The target is a bacterial ABC transporter ATP-binding protein.

Target sequence: MSEIQYGLVRDLGAVDFQKAREATEASMKSEGFGTLTEIDVKATMKKKIDVEMNPYVILGACNPQLAHQALQAEPQIGLLLPCNIVLQQNDSGNIIVSAIDPVKMFEVVGRDDIKPIAEQVRQKMANIIEGIKL

Starting minibinder: GMIEQMRELLGRLDPNDPAIKLAAQAYRAAAASDPDDPPEDQEQLQELAQVMLKILLIADHARRQ

All structures here are models, and every effect on binding is a computational judgment of the predicted interface, not a measurement.

## Mutant 1

Tyr27Glu + Glu43Arg outperformed the starting design by a wide margin in silico, and the pair became the baseline. Binder position 27, in helix 2, made no lasting target contact as either residue. In helix 3, Glu43 had made none either, while Arg43 just grazed target Glu38. Swapping a negative charge for a positive one near that acidic residue may have helped, but the mutations were not tested separately. The binder also gained an Ala59 contact with target Tyr6 and lost Gln44's hydrogen bonds, so the contacts explain little of so large a gain.

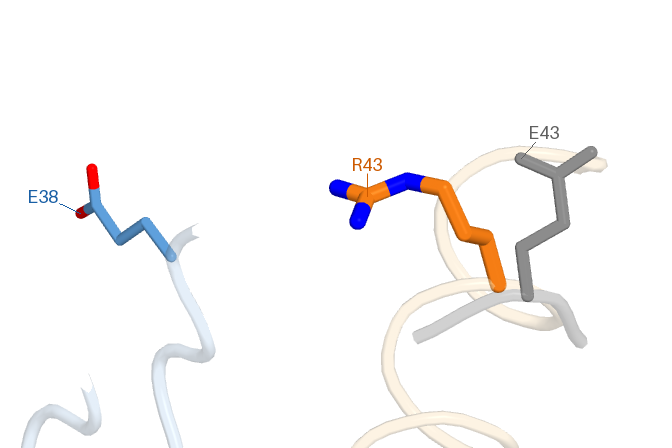
Glu43Arg beside target Glu38, with the old side chain in gray, the new one in orange and the target in blue. Dashes in these pictures mark polar contacts in a single prediction; the text follows the consensus of the predictions, so the two can differ.

## Mutant 2

Arg28Glu + Glu47Gln underperformed the baseline in silico and was dropped. In helix 2, Glu28 lay against target Ile49 as arginine had. In helix 3, Glu47 had touched target Thr37 and Ile39, but Gln47 kept only Ile39, and binder Ala59 lost its contact with target Tyr6. Either the charge reversal or the thinner packing could have been responsible.

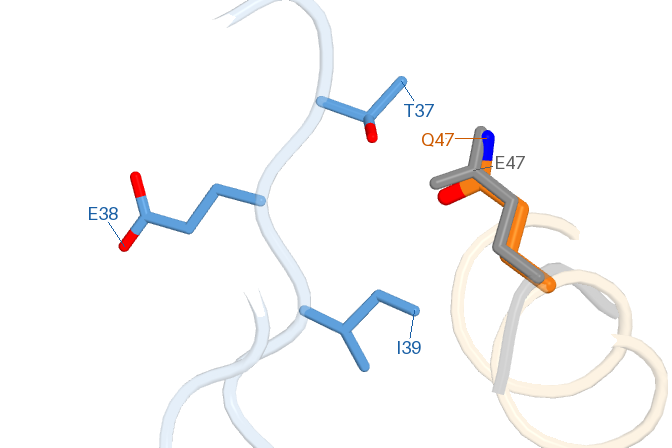
Glu47Gln with target Thr37, Glu38 and Ile39.

## Mutant 3

With Asp37Glu, the design fell far below the baseline in silico. Asp37, in the binder loop between helices 2 and 3, formed a salt bridge with target Lys48. Glu37 kept that bridge and added packing against the same lysine, so the contacts do not account for the drop. The shorter aspartate may simply suit the loop's geometry better, and it stayed.

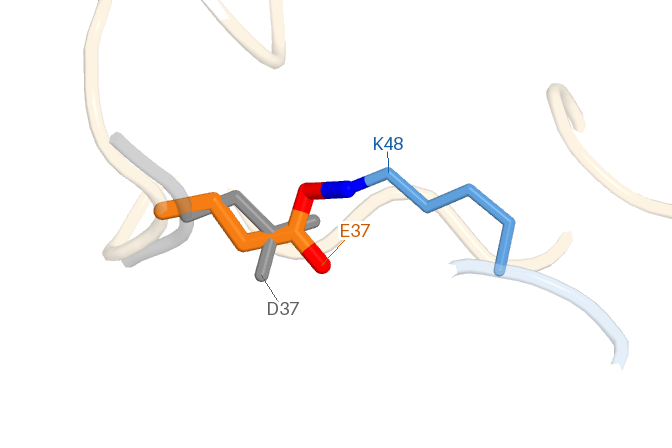
Asp37Glu next to target Lys48.

## Mutant 4

Ala26Tyr underperformed badly in silico and was discarded. Ala26, in binder helix 2, had only brushed target Met45. With tyrosine there, the complex could not be modelled reliably, so the new contacts are unknown. One plausible reading is that the site had little room for a larger side chain.

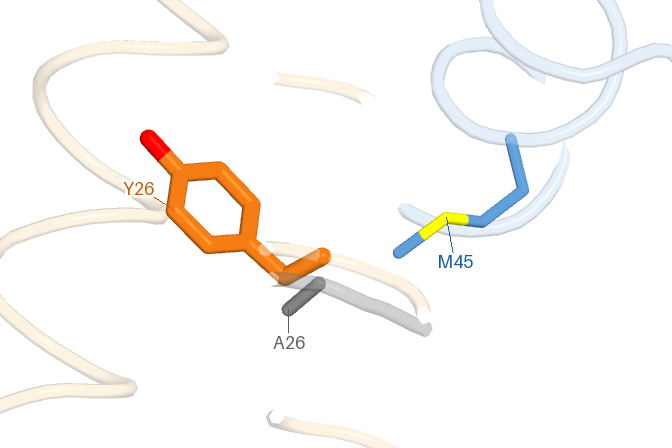
Ala26Tyr near target Met45.

## Mutant 5

The baseline outperformed Ile20Leu in silico, so isoleucine remained. Ile20, in helix 2, sat at the fringe of target Tyr6, and Leu20 made no consistent target contact. Binder Ala19 and Ala59 also came off Tyr6, and Gln25 came off target Met45. New contacts from binder Leu22 to target Val41 and from binder Leu48 to Met45 apparently did not compensate. Moving a side-chain branch may have been enough to shift how the helices sat around Tyr6.

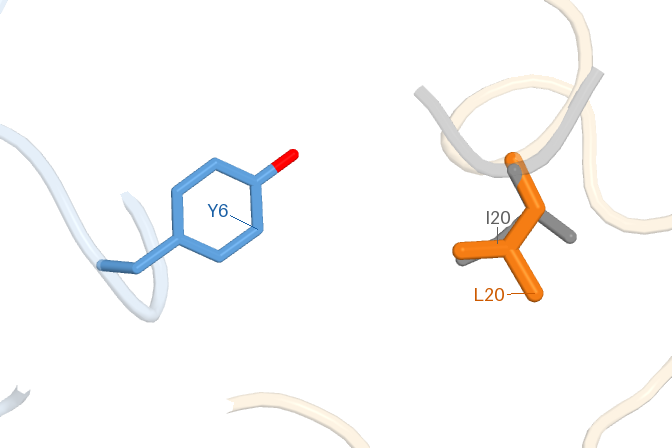
Ile20Leu and target Tyr6.

## Mutant 6

Lys54Tyr lost heavily to the baseline in silico and was not kept. From helix 3, Lys54 had lain along target Leu80 and Met105 and hydrogen-bonded to the backbone of Leu80 and Pro82. Tyr54 still touched Leu80, but bonded to the backbone of target Leu79 instead and left Met105. Binder Val51 also lost its packing with target Ile58 and Asn84. A slender, flexible chain ending in an amine probably fitted this spot better than a rigid ring.

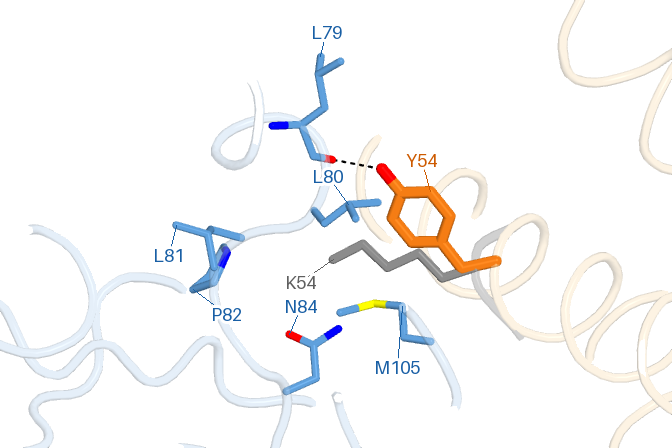
Lys54Tyr among target Leu79, Leu80, Pro82, Asn84 and Met105.

## Mutant 7

Glu47Leu outperformed the baseline in silico and was carried forward. Leu47 met the same target strand residues as the glutamate, Thr37 and Ile39, and binder Gln44 regained a hydrogen bond to the backbone of target Glu38. The likely benefit was chemical: leucine offered Ile39 a nonpolar partner and removed a negative charge near an acidic stretch. Charge removal may not be the whole story, since neutral Gln47 had belonged to an underperforming pair in mutant 2.

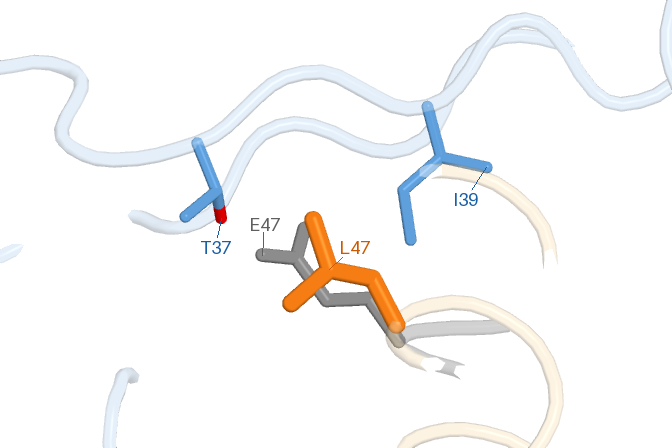
Glu47Leu against target Thr37 and Ile39.

## Mutant 8

In silico, Ala26Leu + Ala59His underperformed by a large margin, and both alanines stayed. Leu26 pressed more fully against target Met45, but His59, in helix 3, only skimmed the target Tyr6 ring that Ala59 had rested on. Despite gains elsewhere, binder Ala19, Leu22 and Gln25 lost their contacts with target Tyr6, Tyr56 and Met45, respectively. Added bulk at either site could have nudged the helices out of place.

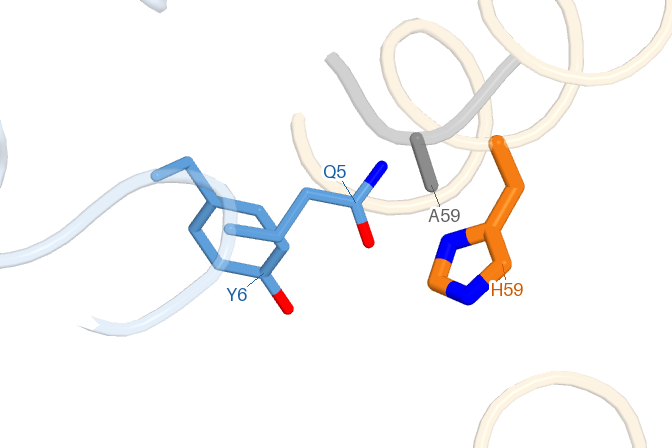
Ala59His beside target Gln5 and Tyr6.

## Mutant 9

Val51Ala + Lys54Ala came out far behind the baseline in silico and was rejected. Val51, in helix 3, had nestled against target Ile58 and Asn84, which alanine hardly reached. Ala54 kept contact with target Leu80 but, lacking an amine, gave up the bonds to the Leu80 and Pro82 backbone. Trimming both side chains probably left the middle of the interface underfilled, though their shares of the loss cannot be separated.

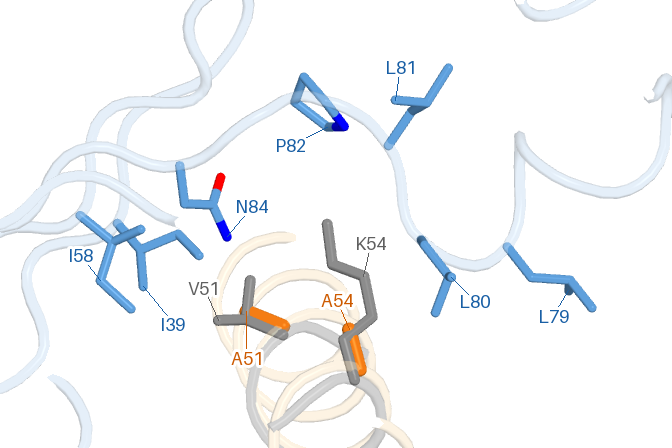
Val51Ala and Lys54Ala facing target Ile39, Ile58, Leu80, Pro82 and Asn84.

## Mutant 10

Leu22Tyr + Leu57Glu also underperformed sharply in silico, leaving the baseline unchanged. In helix 2, Tyr22 kept leucine's contact with target Tyr56 and added Met53. In helix 3, Glu57 lost the faint contact Leu57 had with target Val108. Binder Val51 separated from target Ile58, and Lys54 lost its bond to the target's Pro82 backbone. Either a bulkier ring or a new charge near a nonpolar patch might have unsettled the fit.

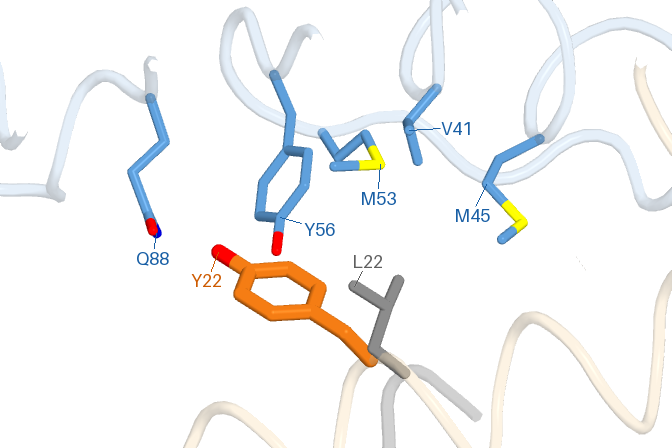
Leu22Tyr with target Val41, Met45, Met53 and Tyr56.

## Mutant 11

Arg28His performed on a par with the baseline in silico and was not adopted. His28 leaned on target Ile49 just as Arg28 had. Because histidine is shorter and mostly uncharged, this suggests the contact needed neither arginine's length nor its positive charge.

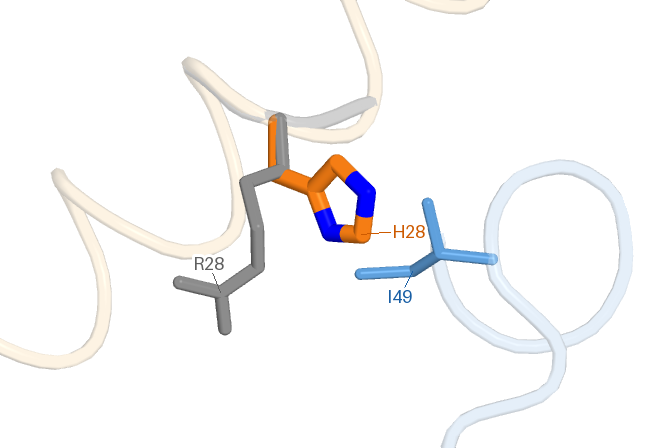
Arg28His alongside target Ile49.

## Mutant 12

Gln42Arg made no appreciable difference in silico, so glutamine stayed. Neither side chain engaged the target from this position in helix 3. An extra positive charge evidently offered nothing here, with no target partner in reach.

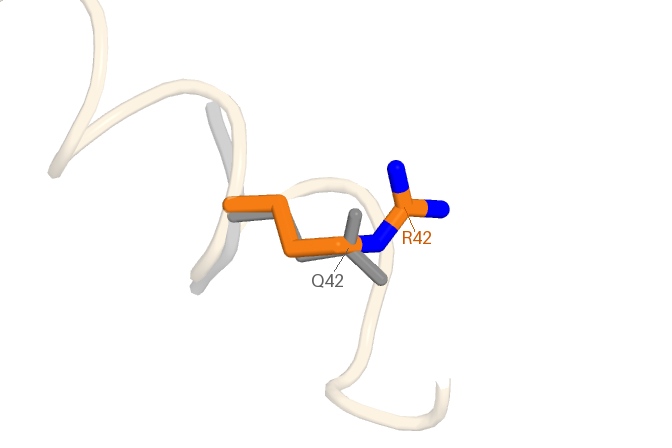
Gln42Arg, with no target residue close enough to be drawn.

## Mutant 13

The baseline far outperformed Ala26Val + Ile58Tyr in silico and was retained. Val26 made firmer contact with target Met45 than alanine had. In helix 3, binder Ile58 had touched target Tyr6 and Met105, and Tyr58 extended this to Ile100 and Val108. However, binder Ala19 left target Tyr6, Leu47 left target Thr37, and the Ala32 backbone lost a hydrogen bond to target Lys48. The larger residues may have gained local contact at the expense of the overall fit, and either could have been the cause.

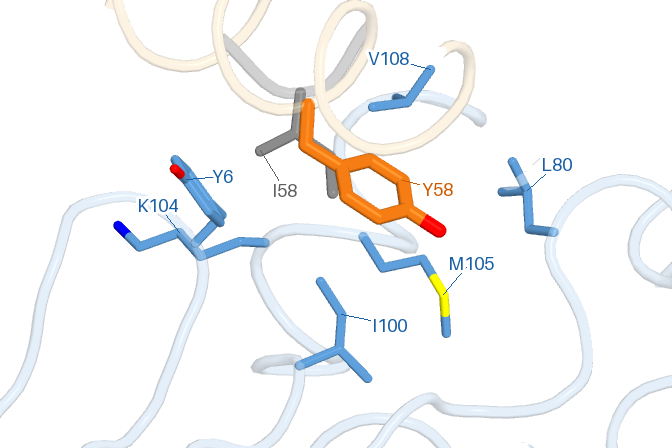
Ile58Tyr amid target Tyr6, Ile100, Met105 and Val108.

## Mutant 14

Asp17Gly + Leu48Glu underperformed severely in silico and was set aside. Binder Asp17, in a loop, had hydrogen-bonded to target Tyr6, and Leu48, in helix 3, had sat against target Ile39 and Val41. No trustworthy arrangement emerged for the mutant complex, so any explanation is tentative. Putting a carboxylate against hydrophobic residues is usually costly, but glycine also removed a hydrogen-bonding side chain and could have loosened the loop.

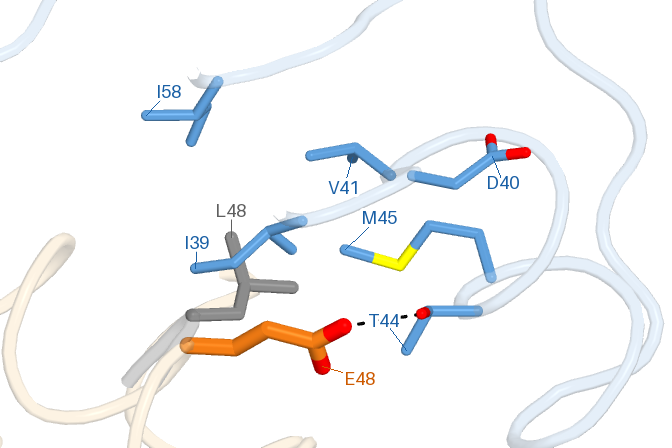
Leu48Glu near target Ile39, Val41, Thr44 and Met45.

## Mutant 15

Arg28Phe + Leu47Gln trailed the baseline in silico, and neither mutation was kept. Phe28 preserved the contact with target Ile49, while Gln47 held on to target Ile39 but lost Thr37, as in mutant 2. Binder Ala29 and Ala32 also disengaged from target Lys48. Gln47 appeared in both underperforming pairs, which makes the polar side chain a reasonable suspect, but position 28 changed each time too.

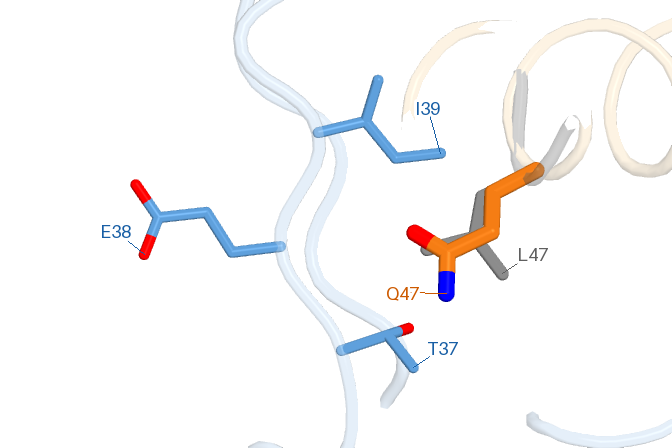
Leu47Gln by target Thr37, Glu38 and Ile39.

## Mutant 16

Ala26Trp + His61Asp fell well short of the baseline in silico and was abandoned. Trp26 reached beyond target Met45 to Val41, Tyr56 and Ile58, but binder Ala19, Gln25 and Ala29 lost their earlier partners. Near the end of helix 3, His61 had rested on target Glu107 and Val108. Asp61 kept Val108 but placed a negative charge close to Glu107. Repulsion and crowding are both plausible, and every mutant that enlarged Ala26 had underperformed heavily.

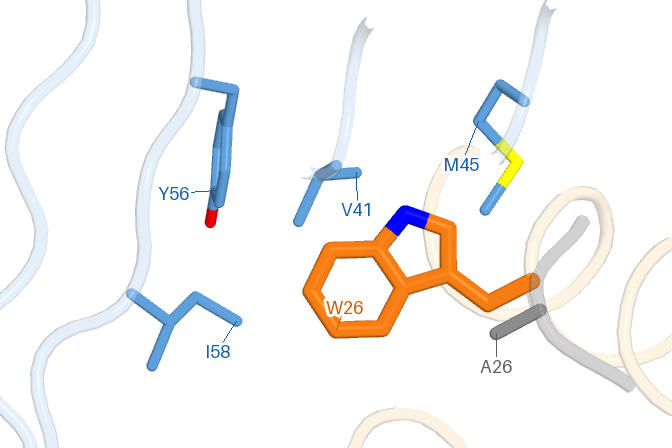
Ala26Trp with target Val41, Met45, Tyr56 and Ile58.

## Mutant 17

Ala30Leu + Leu45Val outperformed the baseline in silico, and both mutations were kept. Position 30, in helix 2, stayed clear of the target as either residue. In helix 3, Leu45 had lain against target Lys48, whereas the shorter Val45 met target Thr44. Binder Leu47 lost target Thr37, and the hydrogen bonds from binder Ala32 to target Lys48 and from binder Lys54 to target Pro82 disappeared. These contacts do not explain the gain. Valine may have seated more comfortably, or Leu30 may have improved the binder's own packing.

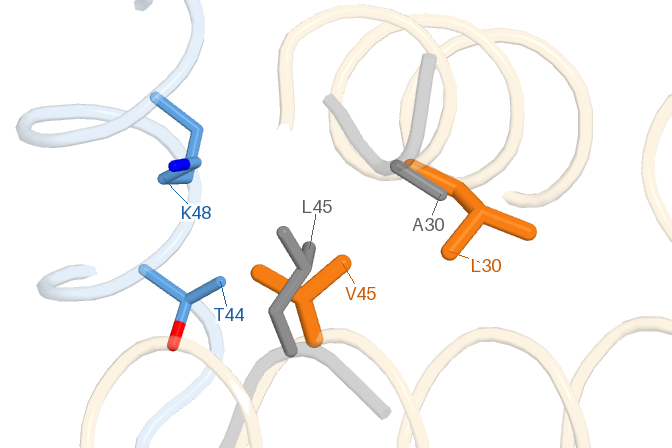
Leu45Val and Ala30Leu, with target Thr44 and Lys48.

## The resulting design

Mutant 17 was the best overall, carrying Tyr27Glu + Ala30Leu + Glu43Arg + Leu45Val + Glu47Leu. It far outperformed the starting design in silico, and its interface was predicted with confidence.

Final sequence: GMIEQMRELLGRLDPNDPAIKLAAQAERALAASDPDDPPEDQRQVQLLAQVMLKILLIADHARRQ

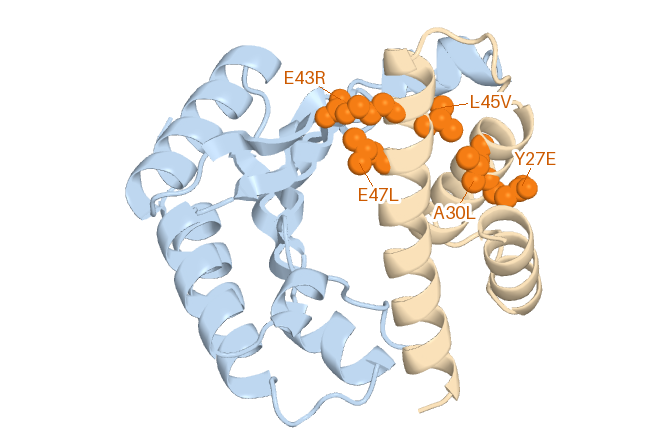
The whole final complex, with the target in pale blue, the binder in pale orange and the side chains that differ from the start as orange spheres.

The predictions favor a mostly nonpolar face on binder helices 2 and 3, built from small and medium side chains. Leu47 and Leu48 covered target Ile39 and Val41, Val45 met target Thr44, Val51 met target Ile58, and Leu22 met target Tyr56. Binder Ala19, Ile55, Ile58 and Ala59 gathered around target Tyr6. Leucine at 47 was the only improvement traced to a single mutation.

Among the polar positions, the models favor a short acid at binder position 37 for target Lys48, and lysine at 54, which ended up against target Met105 even after its backbone bonds had gone. The final interface also had Asp41 paired with target Lys47 and Gln44 bonded to the target's Glu38 and Asp40 backbone, though neither binder position was varied. Position 28 tolerated histidine, and position 42 arginine.

The predictions argue against enlarging binder Ala26, lengthening Asp37, or making the Ile20Leu or Lys54Tyr swap. With less certainty, since these came in pairs, they disfavor acids at binder positions 48, 57 and 61, glutamine at 47, alanine at 51 or 54, and bigger residues at 22, 58 and 59. On this target, the models favor a snug fit across both helices over extra contacts from any one bulky side chain.